A minibinder against this lysozyme from Pseudomonas faces a chemically mixed surface. The site is largely helical, with leucines and alanines set among serine, asparagine, histidine and charged residues. The problem is to cover the hydrocarbon without stripping polar groups of water and leaving them unpaired.

Target sequence: MTYTLSKHGLSAIKASEGCKLSAYQDSAGIWTIGYGTTGKVNGQSINRGMAIDEECAERLLRTSLLTFEKDVNRLVKFIGLTQNQYDALVSLIYNIGTTNFSQSTLLKELNKGNVLQAAEQFLAWCKLTDAKTRQKITSAGLLNRRRLERELFLL

Starting binder: MDELKNEIMQMEFQILLAQIALEKMRENPGDERRQASLERRLRSLQEALPEAKEEYERAVREAAQ

Predicted structure:
Amino acid sequence: MTYTLSKHGLSAIKASEGCKLSAYQDSAGIWTIGYGTTGKVNGQSINRGMAIDEECAERLLRTSLLTFEKDVNRLVKFIGLTQNQYDALVSLIYNIGTTNFSQSTLLKELNKGNVLQAAEQFLAWCKLTDAKTRQKITSAGLLNRRRLERELFLL
Amino acid sequence: MDELKNEIMQMEFQILLAQIALEKMRENPGDERRQASLERRLRSLQEALPEAKEEYERAVREAAQ
């Protein structure tokens, strides 16, 4: 079954990423705009003073999501996948990346048809590296996002 | 500030989840009391969200000064 991201799925990702309509530098100094867009907007490098509207920010997000949508359609072999499940997976893969997703227990369980076990594996993706201690710690924000994505997956 | 941002994310996502659940209930009518409860929750979240967003934006403006 081949899917495209629904309006609900896009809304979930927008809620999770947040939006800034004026260009800013992220923690690494990279010029960023919209829902986390980097690089160029309409052929122009993102820089100080650039501003876009919400419609543009959403278009840029949809473009960046195309690769992840294709990756979910390619990697998931489970025939019974629903639109809500697809949307939740795209939200996850956008956040954790295709390599992590492709190697995940979540994907392995889903491809075996173990839907409930796959759903629980969303919670595994809740760690980030603490800059001070350089140890992986649970991020409350990531854990909350994973729980909400799991709820979407199970609807 | 990070706490407020996370709260807004949760509210927006919970609104979405409630909308999806209500769509499914309309397709498969059943428990009217559960549907009404979910509609009240959705309205409550929608009412709270603008206040949370304004609080966050105020905090961002103050930090920029």
């Amino acid at each position: 079954m081949t899917y495209t991201l629904s309006k609900h799925g896009l809304s979930a990702i927008k809620a999770s990423e947040g939006c800034k309509l004026s260009a800013y530098q992220d923690s690494a100094g990279i010029w960023t705009i919209g829902y986390g867009t980097t690089g160029k907007v309409n052929g122009q490098s993102i820089n100080r003073g650039m501003a876009i509207d919400e419609e543009c920010a959403e278009r840029l997000l949809r473009t960046s999501l195309l690769t992840f949508e294709k990756d979910v359609n390619r990697l998931v072999k489970f025939i019974g996948l629903t639109q809500n499940q697809y949307d939740a997976l795209v939200s996850l893969i956008y956040n954790i990346g295709t390599t992590n997703f492709s190697q995940s227990t979540l994907l392995k369980e889903l491809n075996k048809g173990n839907v409930l076990q796959a759903a629980e594996q969303f919670l595994a993706w809740c760690k980030l590296t603490d800059a001070k201690t350089r140890q992986k710690i649970t991020s409350a924000g990531l854990l909350n996002r994973r729980r909400l994505e799991r709820e979407l997956f199970l609807l | 500030m990070d706490e407020l941002k996370n709260e807004i994310m949760q509210m927006e996502f919970q609104i979405l989840l409630a909308q999806i659940a209500l769509e499914k209930m309309r397709e498969n009518p059943g428990d009217e009391r559960r549907q009404a409860s979910l509609e009240r929750r959705l309205r409550s979240l929608q009412e709270a969200l603008p206040e949370a967003k304004e609080e966050y934006e105020r905090a961002v403006r103050e930090a920029a000064q």

The binder meets the site with its first helix. All structures and changes in binding described here come from computation, and none has been measured. Each candidate is made from the parent, the best design so far, and its replacements are carried forward only if it improves on that parent.

## Candidate 1: M9D

The binder's Met9 lies against the target's Asn144, Arg145 and Leu148. Once M9D is in the sequence, predicted affinity is far lower. Asp9 touches only the target's Ala15 and forms no salt bridge with Arg145. A short carboxylate probably cannot stand in for methionine's long, nonpolar chain.

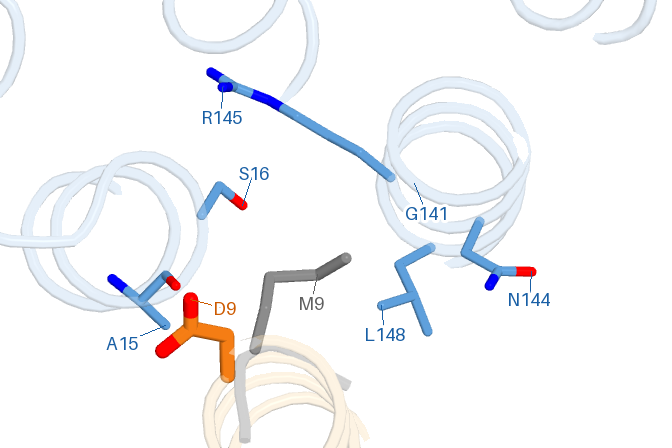
M9D beside target Ala15, Asn144, Arg145 and Leu148, with the old side chain gray, the new one orange and target residues blue. Each close-up shows one of several predicted models, with close polar atoms joined by dashes; the text goes by what most predictions agree on, which may be fewer bonds.

## Candidate 2: N6D, M9K, Q14R and L17R

Besides Met9, this candidate alters the binder's Leu17, which rests on target Glu151 and Leu152, and its Asn6 and Gln14, which only graze the site. The variant is expected to bind far less tightly than the parent. No reliable bound arrangement emerges. Placing charges at two hydrophobic contacts is a plausible cause, but the four effects cannot be separated.

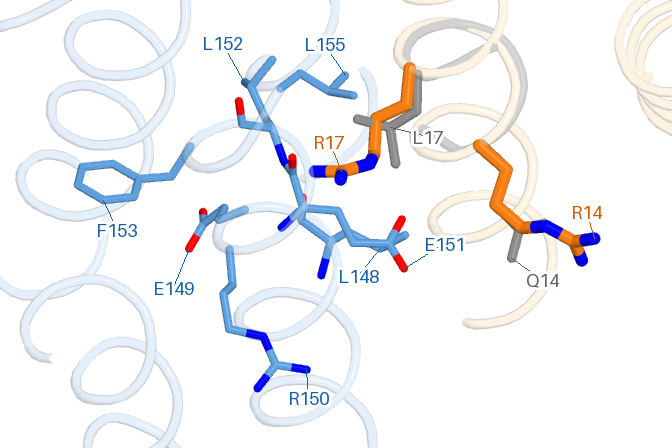
L17R and Q14R laid onto the parent's pose, near target Leu148, Glu151 and Leu152.

## Candidate 3: E23N

The binder's Glu23 forms a hydrogen bond with the target's His8. The replacement under evaluation is E23N, and the result is modelled as a much looser binder. Asn23 scarcely reaches the histidine, which suggests that a side chain one carbon shorter cannot span the gap.

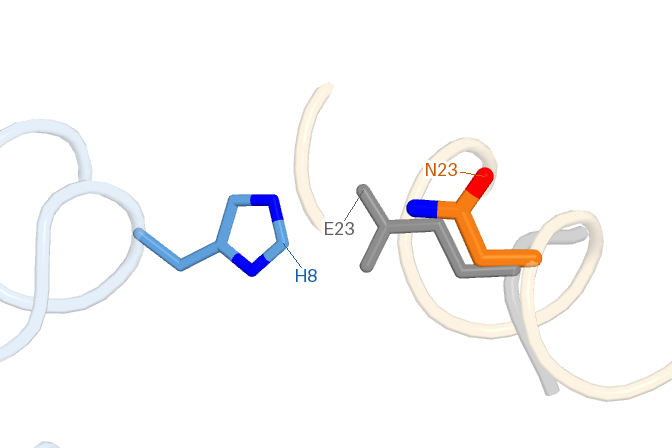
E23N beside target His8.

## Candidate 4: L16S, I20T, E23Q and K24F

In the parent, Leu16 covers target His8, Ser11 and Ala12, Ile20 touches target His8 and Leu155, and Glu23 and Lys24 supply hydrogen bonds. With all four replaced, the binder is predicted to hold the target about as firmly, so the parent stays.

The pose shifts. Ser16 bonds to the backbone of target His8 and Gly9, Thr20 meets target Leu152, Gln23 keeps the bond to His8, and Phe24 lies against target Asn84 and Leu155. The new contacts may offset those lost.

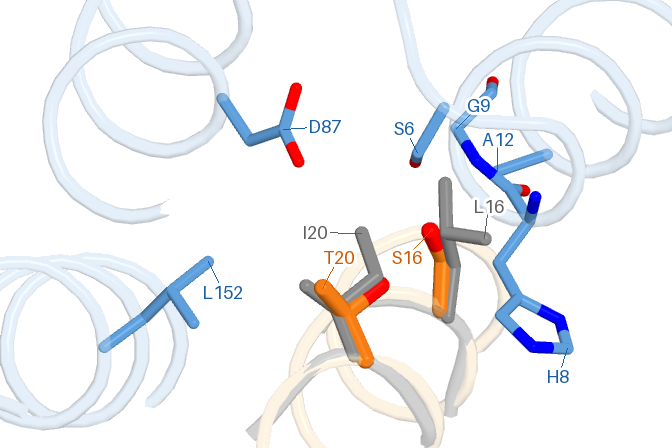
L16S and I20T near target His8, Gly9, Ala12 and Leu152, with the parent laid onto the new pose.

## Candidate 5: I20V

This replacement trims one carbon from the binder's Ile20, between target His8 and Leu155. As a result of I20V, computed affinity roughly holds, and the parent is retained. Val20 keeps both partners and adds target Leu152, which the binder's Phe13 gives up. A smaller branched hydrocarbon appears sufficient.

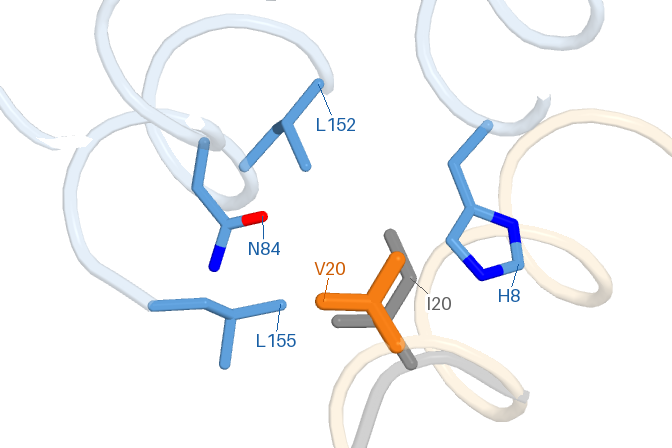
I20V among target His8, Leu152 and Leu155.

## Candidate 6: K24R

The binder's Lys24 donates a hydrogen bond to the backbone of target Leu155, a loop residue. Once K24R is in place, affinity is predicted to be lower. Arg24 makes the same bond, so the contacts do not explain the loss.

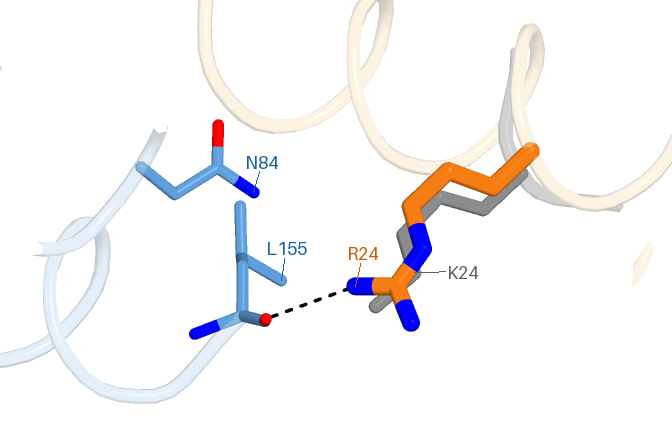
K24R beside target Asn84 and Leu155.

## Candidate 7: E23D

Here the binder's Glu23, the partner of target His8, is shortened but keeps its charge. Taken alone, E23D is expected to make binding less tight. Asp23 loses the hydrogen bond, as asparagine does. Reach seems to be essential to that bond, while the retained charge may explain the milder penalty.

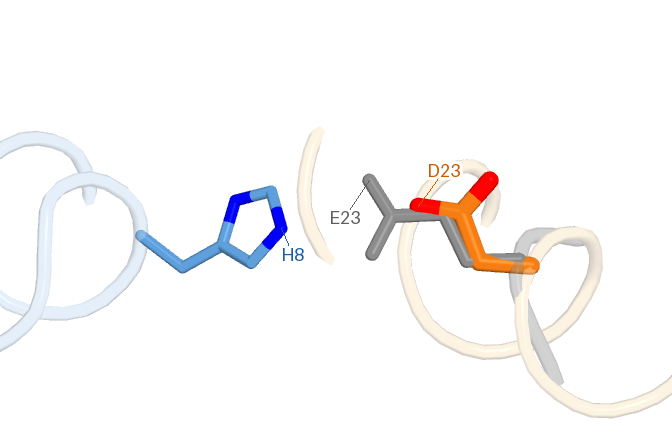
E23D beside target His8.

## Candidate 8: I20Q

The binder's Ile20 offers only hydrocarbon to target His8 and Leu155. When I20Q is evaluated, the prediction is a far looser binder. It cannot be placed on the target with confidence. Since valine is tolerated, the longer polar side chain is probably a poor match for this space.

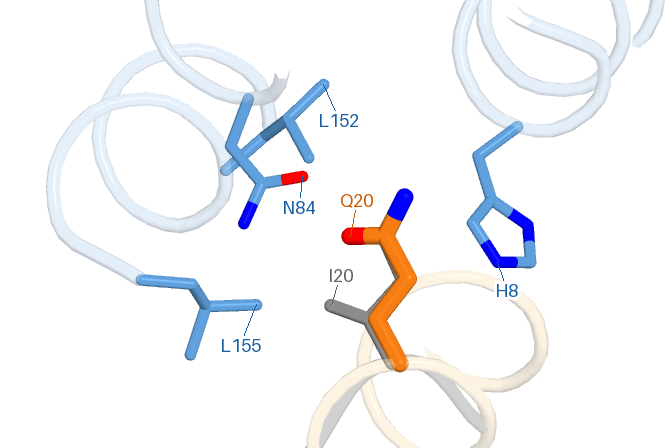
I20Q laid onto the parent's pose, near target His8, Leu152 and Leu155.

## Candidate 9: F13L

The ring of the binder's Phe13 sits among target Ala12, Leu148, Glu149 and Leu152. With F13L, the modelled binder holds the target much less firmly. Leu13 touches target Ala12, Ala15 and Leu148 but misses Glu149 and Leu152. Hydrophobicity without the ring's size and shape is apparently not enough.

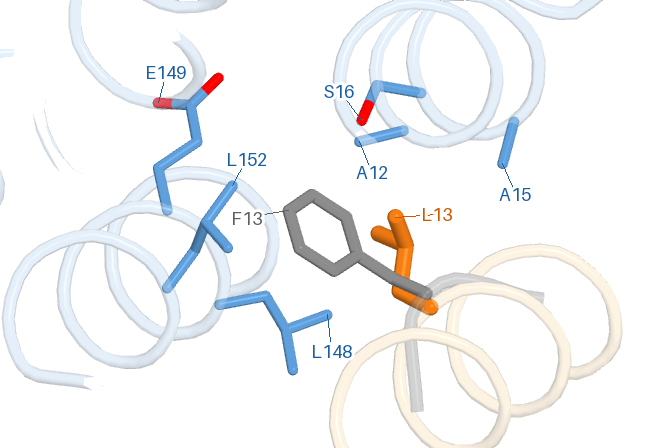
F13L among target Ala12, Ala15, Leu148, Glu149 and Leu152.

## Candidate 10: F13V

The same ring, which bridges target Ala12 and the helix bearing Leu148, gives way to a small branched group. As a result of F13V, predicted affinity falls steeply. No dependable pose is found, and valine presumably leaves too much of the ring's space empty.

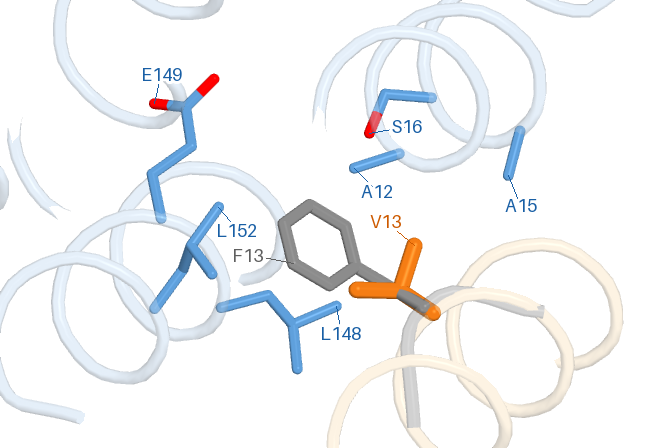
F13V near target Ala12, Leu148, Glu149 and Leu152.

## Candidate 11: L17D

The binder's Leu17 leans on target Glu151 and Leu152. Once L17D is in the sequence, computed affinity is far lower. The bound geometry is uncertain, but in the parent's pose aspartate would face a like charge and a leucine, neither likely to repay its loss of water.

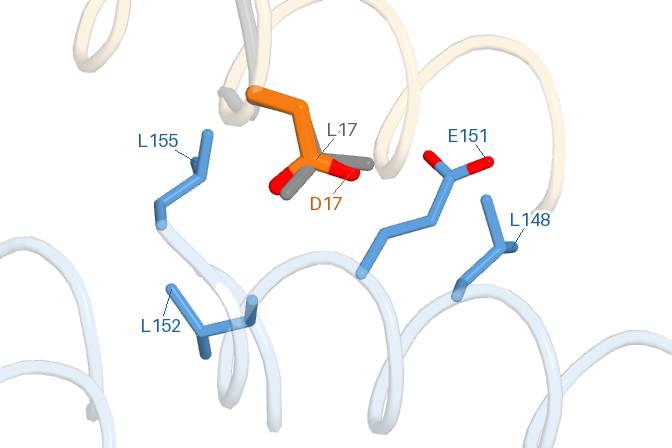
L17D laid onto the parent's pose, near target Glu151, Leu152 and Leu155.

## Candidate 12: Q14K

The binder's Gln14 only brushes target Leu148. Taken alone, the Q14K variant is predicted to bind more tightly, and it becomes the parent. Lys14 settles against Leu148, perhaps using its methylene groups to cover the leucine while its charge stays in water.

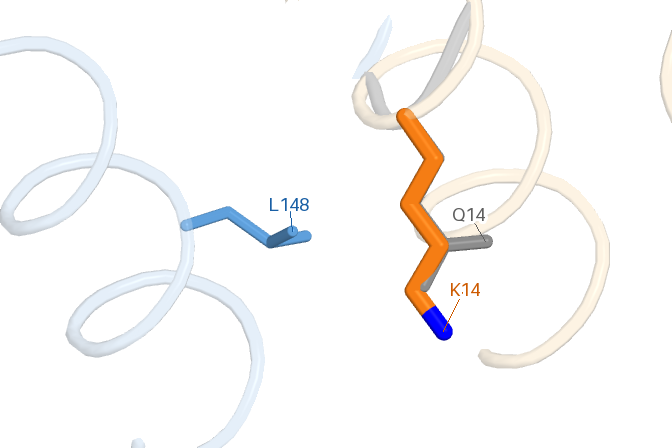
Q14K beside target Leu148.

## Candidate 13: F13W

The binder's Phe13 still contacts target Ala12, Leu148, Glu149 and Leu152. Now F13W is evaluated, and the result is modelled as a tighter binder, so it is carried forward with Q14K.

Trp13 keeps all those partners and adds a hydrogen bond to target Ser16. The indole probably suits the site because it combines a broad nonpolar face with an NH donor. The gain comes even though the binder's Met9 and Lys14 lose contact with Leu148.

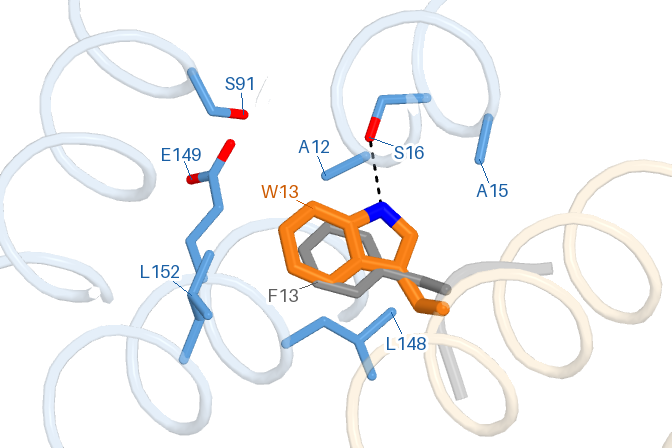
F13W among target Ala12, Ser16, Leu148, Glu149 and Leu152.

## Candidate 14: Q10E, L16I, S44A and E51G

In this parent, Gln10 lies against target Asn144 and Leu148, and Leu16 against target His8 and Ala12. Ser44 and Glu51, in the binder's second helix, make no lasting contact with the target. With these replacements, the binder is predicted to hold on more firmly, and all four pass into the parent.

Ile16 touches target Ser11 as well as His8 and Ala12, Glu10 makes only slight contact, and Ala44 and Gly51 stay off the interface. A better fit at position 16 is plausible, but no candidate isolates it.

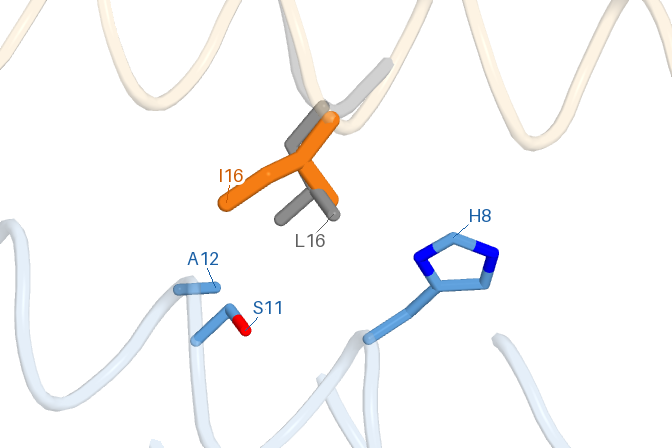
L16I beside target His8, Ser11 and Ala12.

## Candidate 15: N6H, E10S, L17I and I20N

The parent's Asn6 now bonds to target Asn144, which its Glu10 skims. Its Leu17 covers target Glu151, Leu152 and Leu155, and its Ile20 meets target His8 and Leu155. As a result of the four replacements, expected affinity decreases.

His6 trades the bond for contact with target Gly141, Ser10 remains marginal, and Ile17 misses Leu152. Asn20 gains a bond to target Asn84, but the binder's Lys24 loses its own to Leu155. Together the losses seem to outweigh the gain.

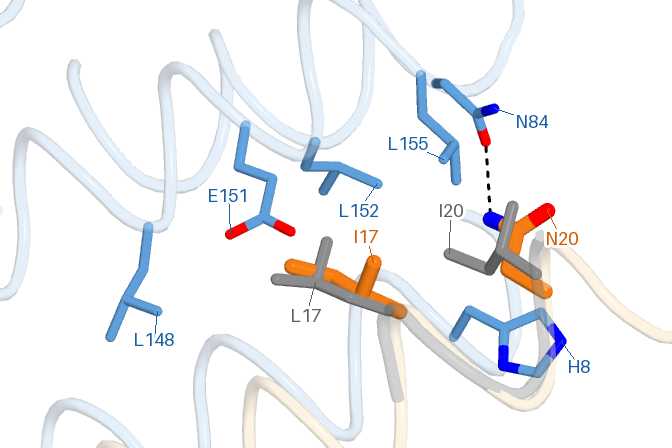
L17I and I20N near target His8, Asn84, Glu151, Leu152 and Leu155.

## Candidate 16: M9Q, E12H, I20A and K24R

The parent's Met9 touches target Ser16, Asn144 and Arg145, its Glu12 touches target Ala15, and its Ile20 and Lys24 both engage target Leu155. Once all four are replaced, predicted affinity is far lower.

Gln9 turns to Ala15 and the backbone of Ser16, while His12 stays on Ala15. Ala20 no longer reaches Leu155, and Arg24 touches it without bonding. The binder's Asn6 and Trp13 also lose hydrogen bonds, to Asn144 and the target's Ala12 backbone respectively. Reduced nonpolar contact probably contributes, and K24R is unfavorable by itself.

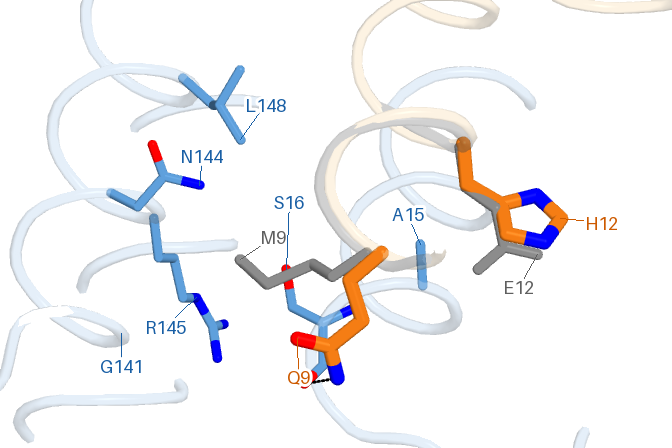
M9Q and E12H near target Ala15, Ser16, Asn144 and Arg145.

## Candidate 17: N6Q

This replacement lengthens the binder's Asn6, which bonds to target Asn144. Taken alone, the N6Q variant is expected to bind about as tightly as the parent, and it is not kept. Gln6 merely grazes target Gly141 and Asn144, suggesting that this peripheral bond is worth little.

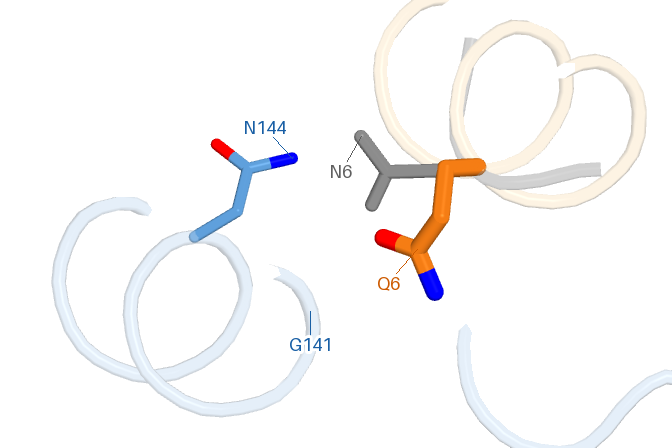
N6Q beside target Gly141 and Asn144.

## Candidate 18: E10I

The binder's Glu10 has only glancing contact with target Asn144 and Leu148. When E10I is evaluated, the computed binder is about as tight as the parent, which stays. Ile10 rests against Asn144, but hydrocarbon on a polar amide probably earns little.

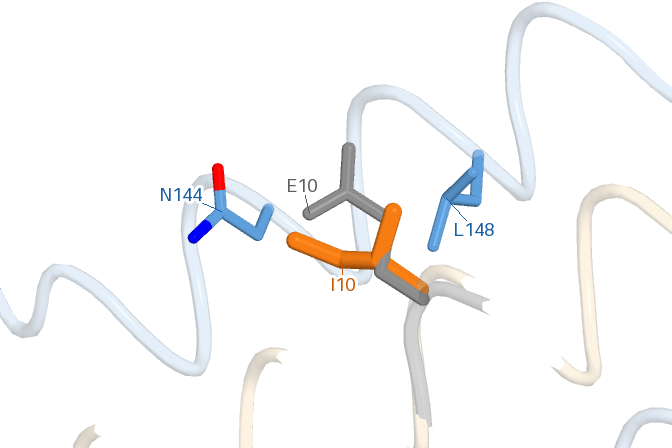
E10I beside target Asn144 and Leu148.

## Candidate 19: E10A

The same glutamate, at the fringe of target Asn144 and Leu148, is cut back to a methyl group. With E10A, the binder is predicted to hold about as firmly, and the parent is unchanged. Ala10 is similarly marginal, which implies that neither size nor charge matters much here.

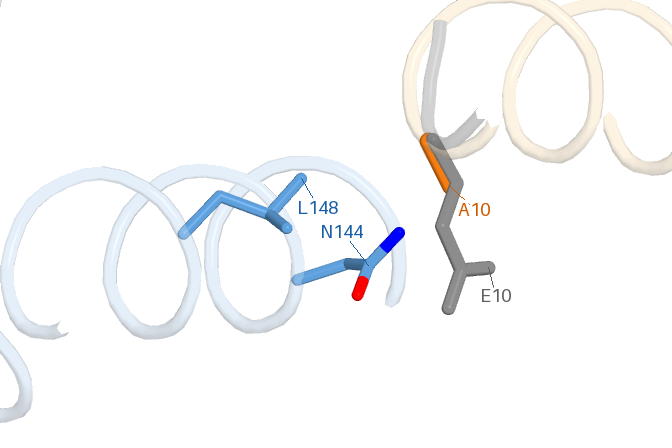
E10A beside target Asn144 and Leu148.

## The design and its site

The best design overall is candidate 14, which carries Q10E, F13W, Q14K, L16I, S44A and E51G. It is predicted to bind far better than the starting binder, and its interface is modelled with confidence.

Final sequence: MDELKNEIMEMEWKIILAQIALEKMRENPGDERRQASLERRLRALQEALPGAKEEYERAVREAAQ

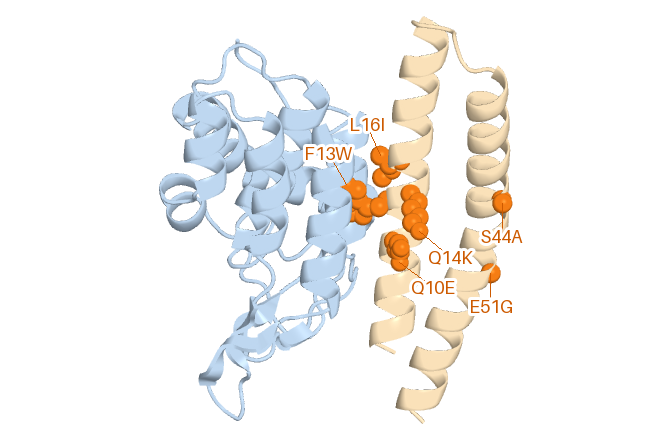
The whole final complex, with the target pale blue, the binder pale orange and the side chains that differ from the start as orange spheres.

The predictions favor a helix with a nonpolar stripe at binder positions 9, 13, 16, 17 and 20. At its center, position 13 calls for a large aromatic ring, preferably tryptophan, which can also bond to target Ser16. Methionine suits position 9, leucine position 17, and isoleucine or valine position 20. Isoleucine fits at 16, though that position is tested only in combination.

Around the stripe, the predictions favor long polar side chains: glutamate at 23 to reach target His8, lysine at 24 for the backbone of target Leu155, and lysine at 14. Binder positions 6 and 10 appear more permissive. The changes to avoid are aspartate at 9 or 17, a smaller aliphatic residue at 13, glutamine at 20, a shortened side chain at 23 and arginine at 24.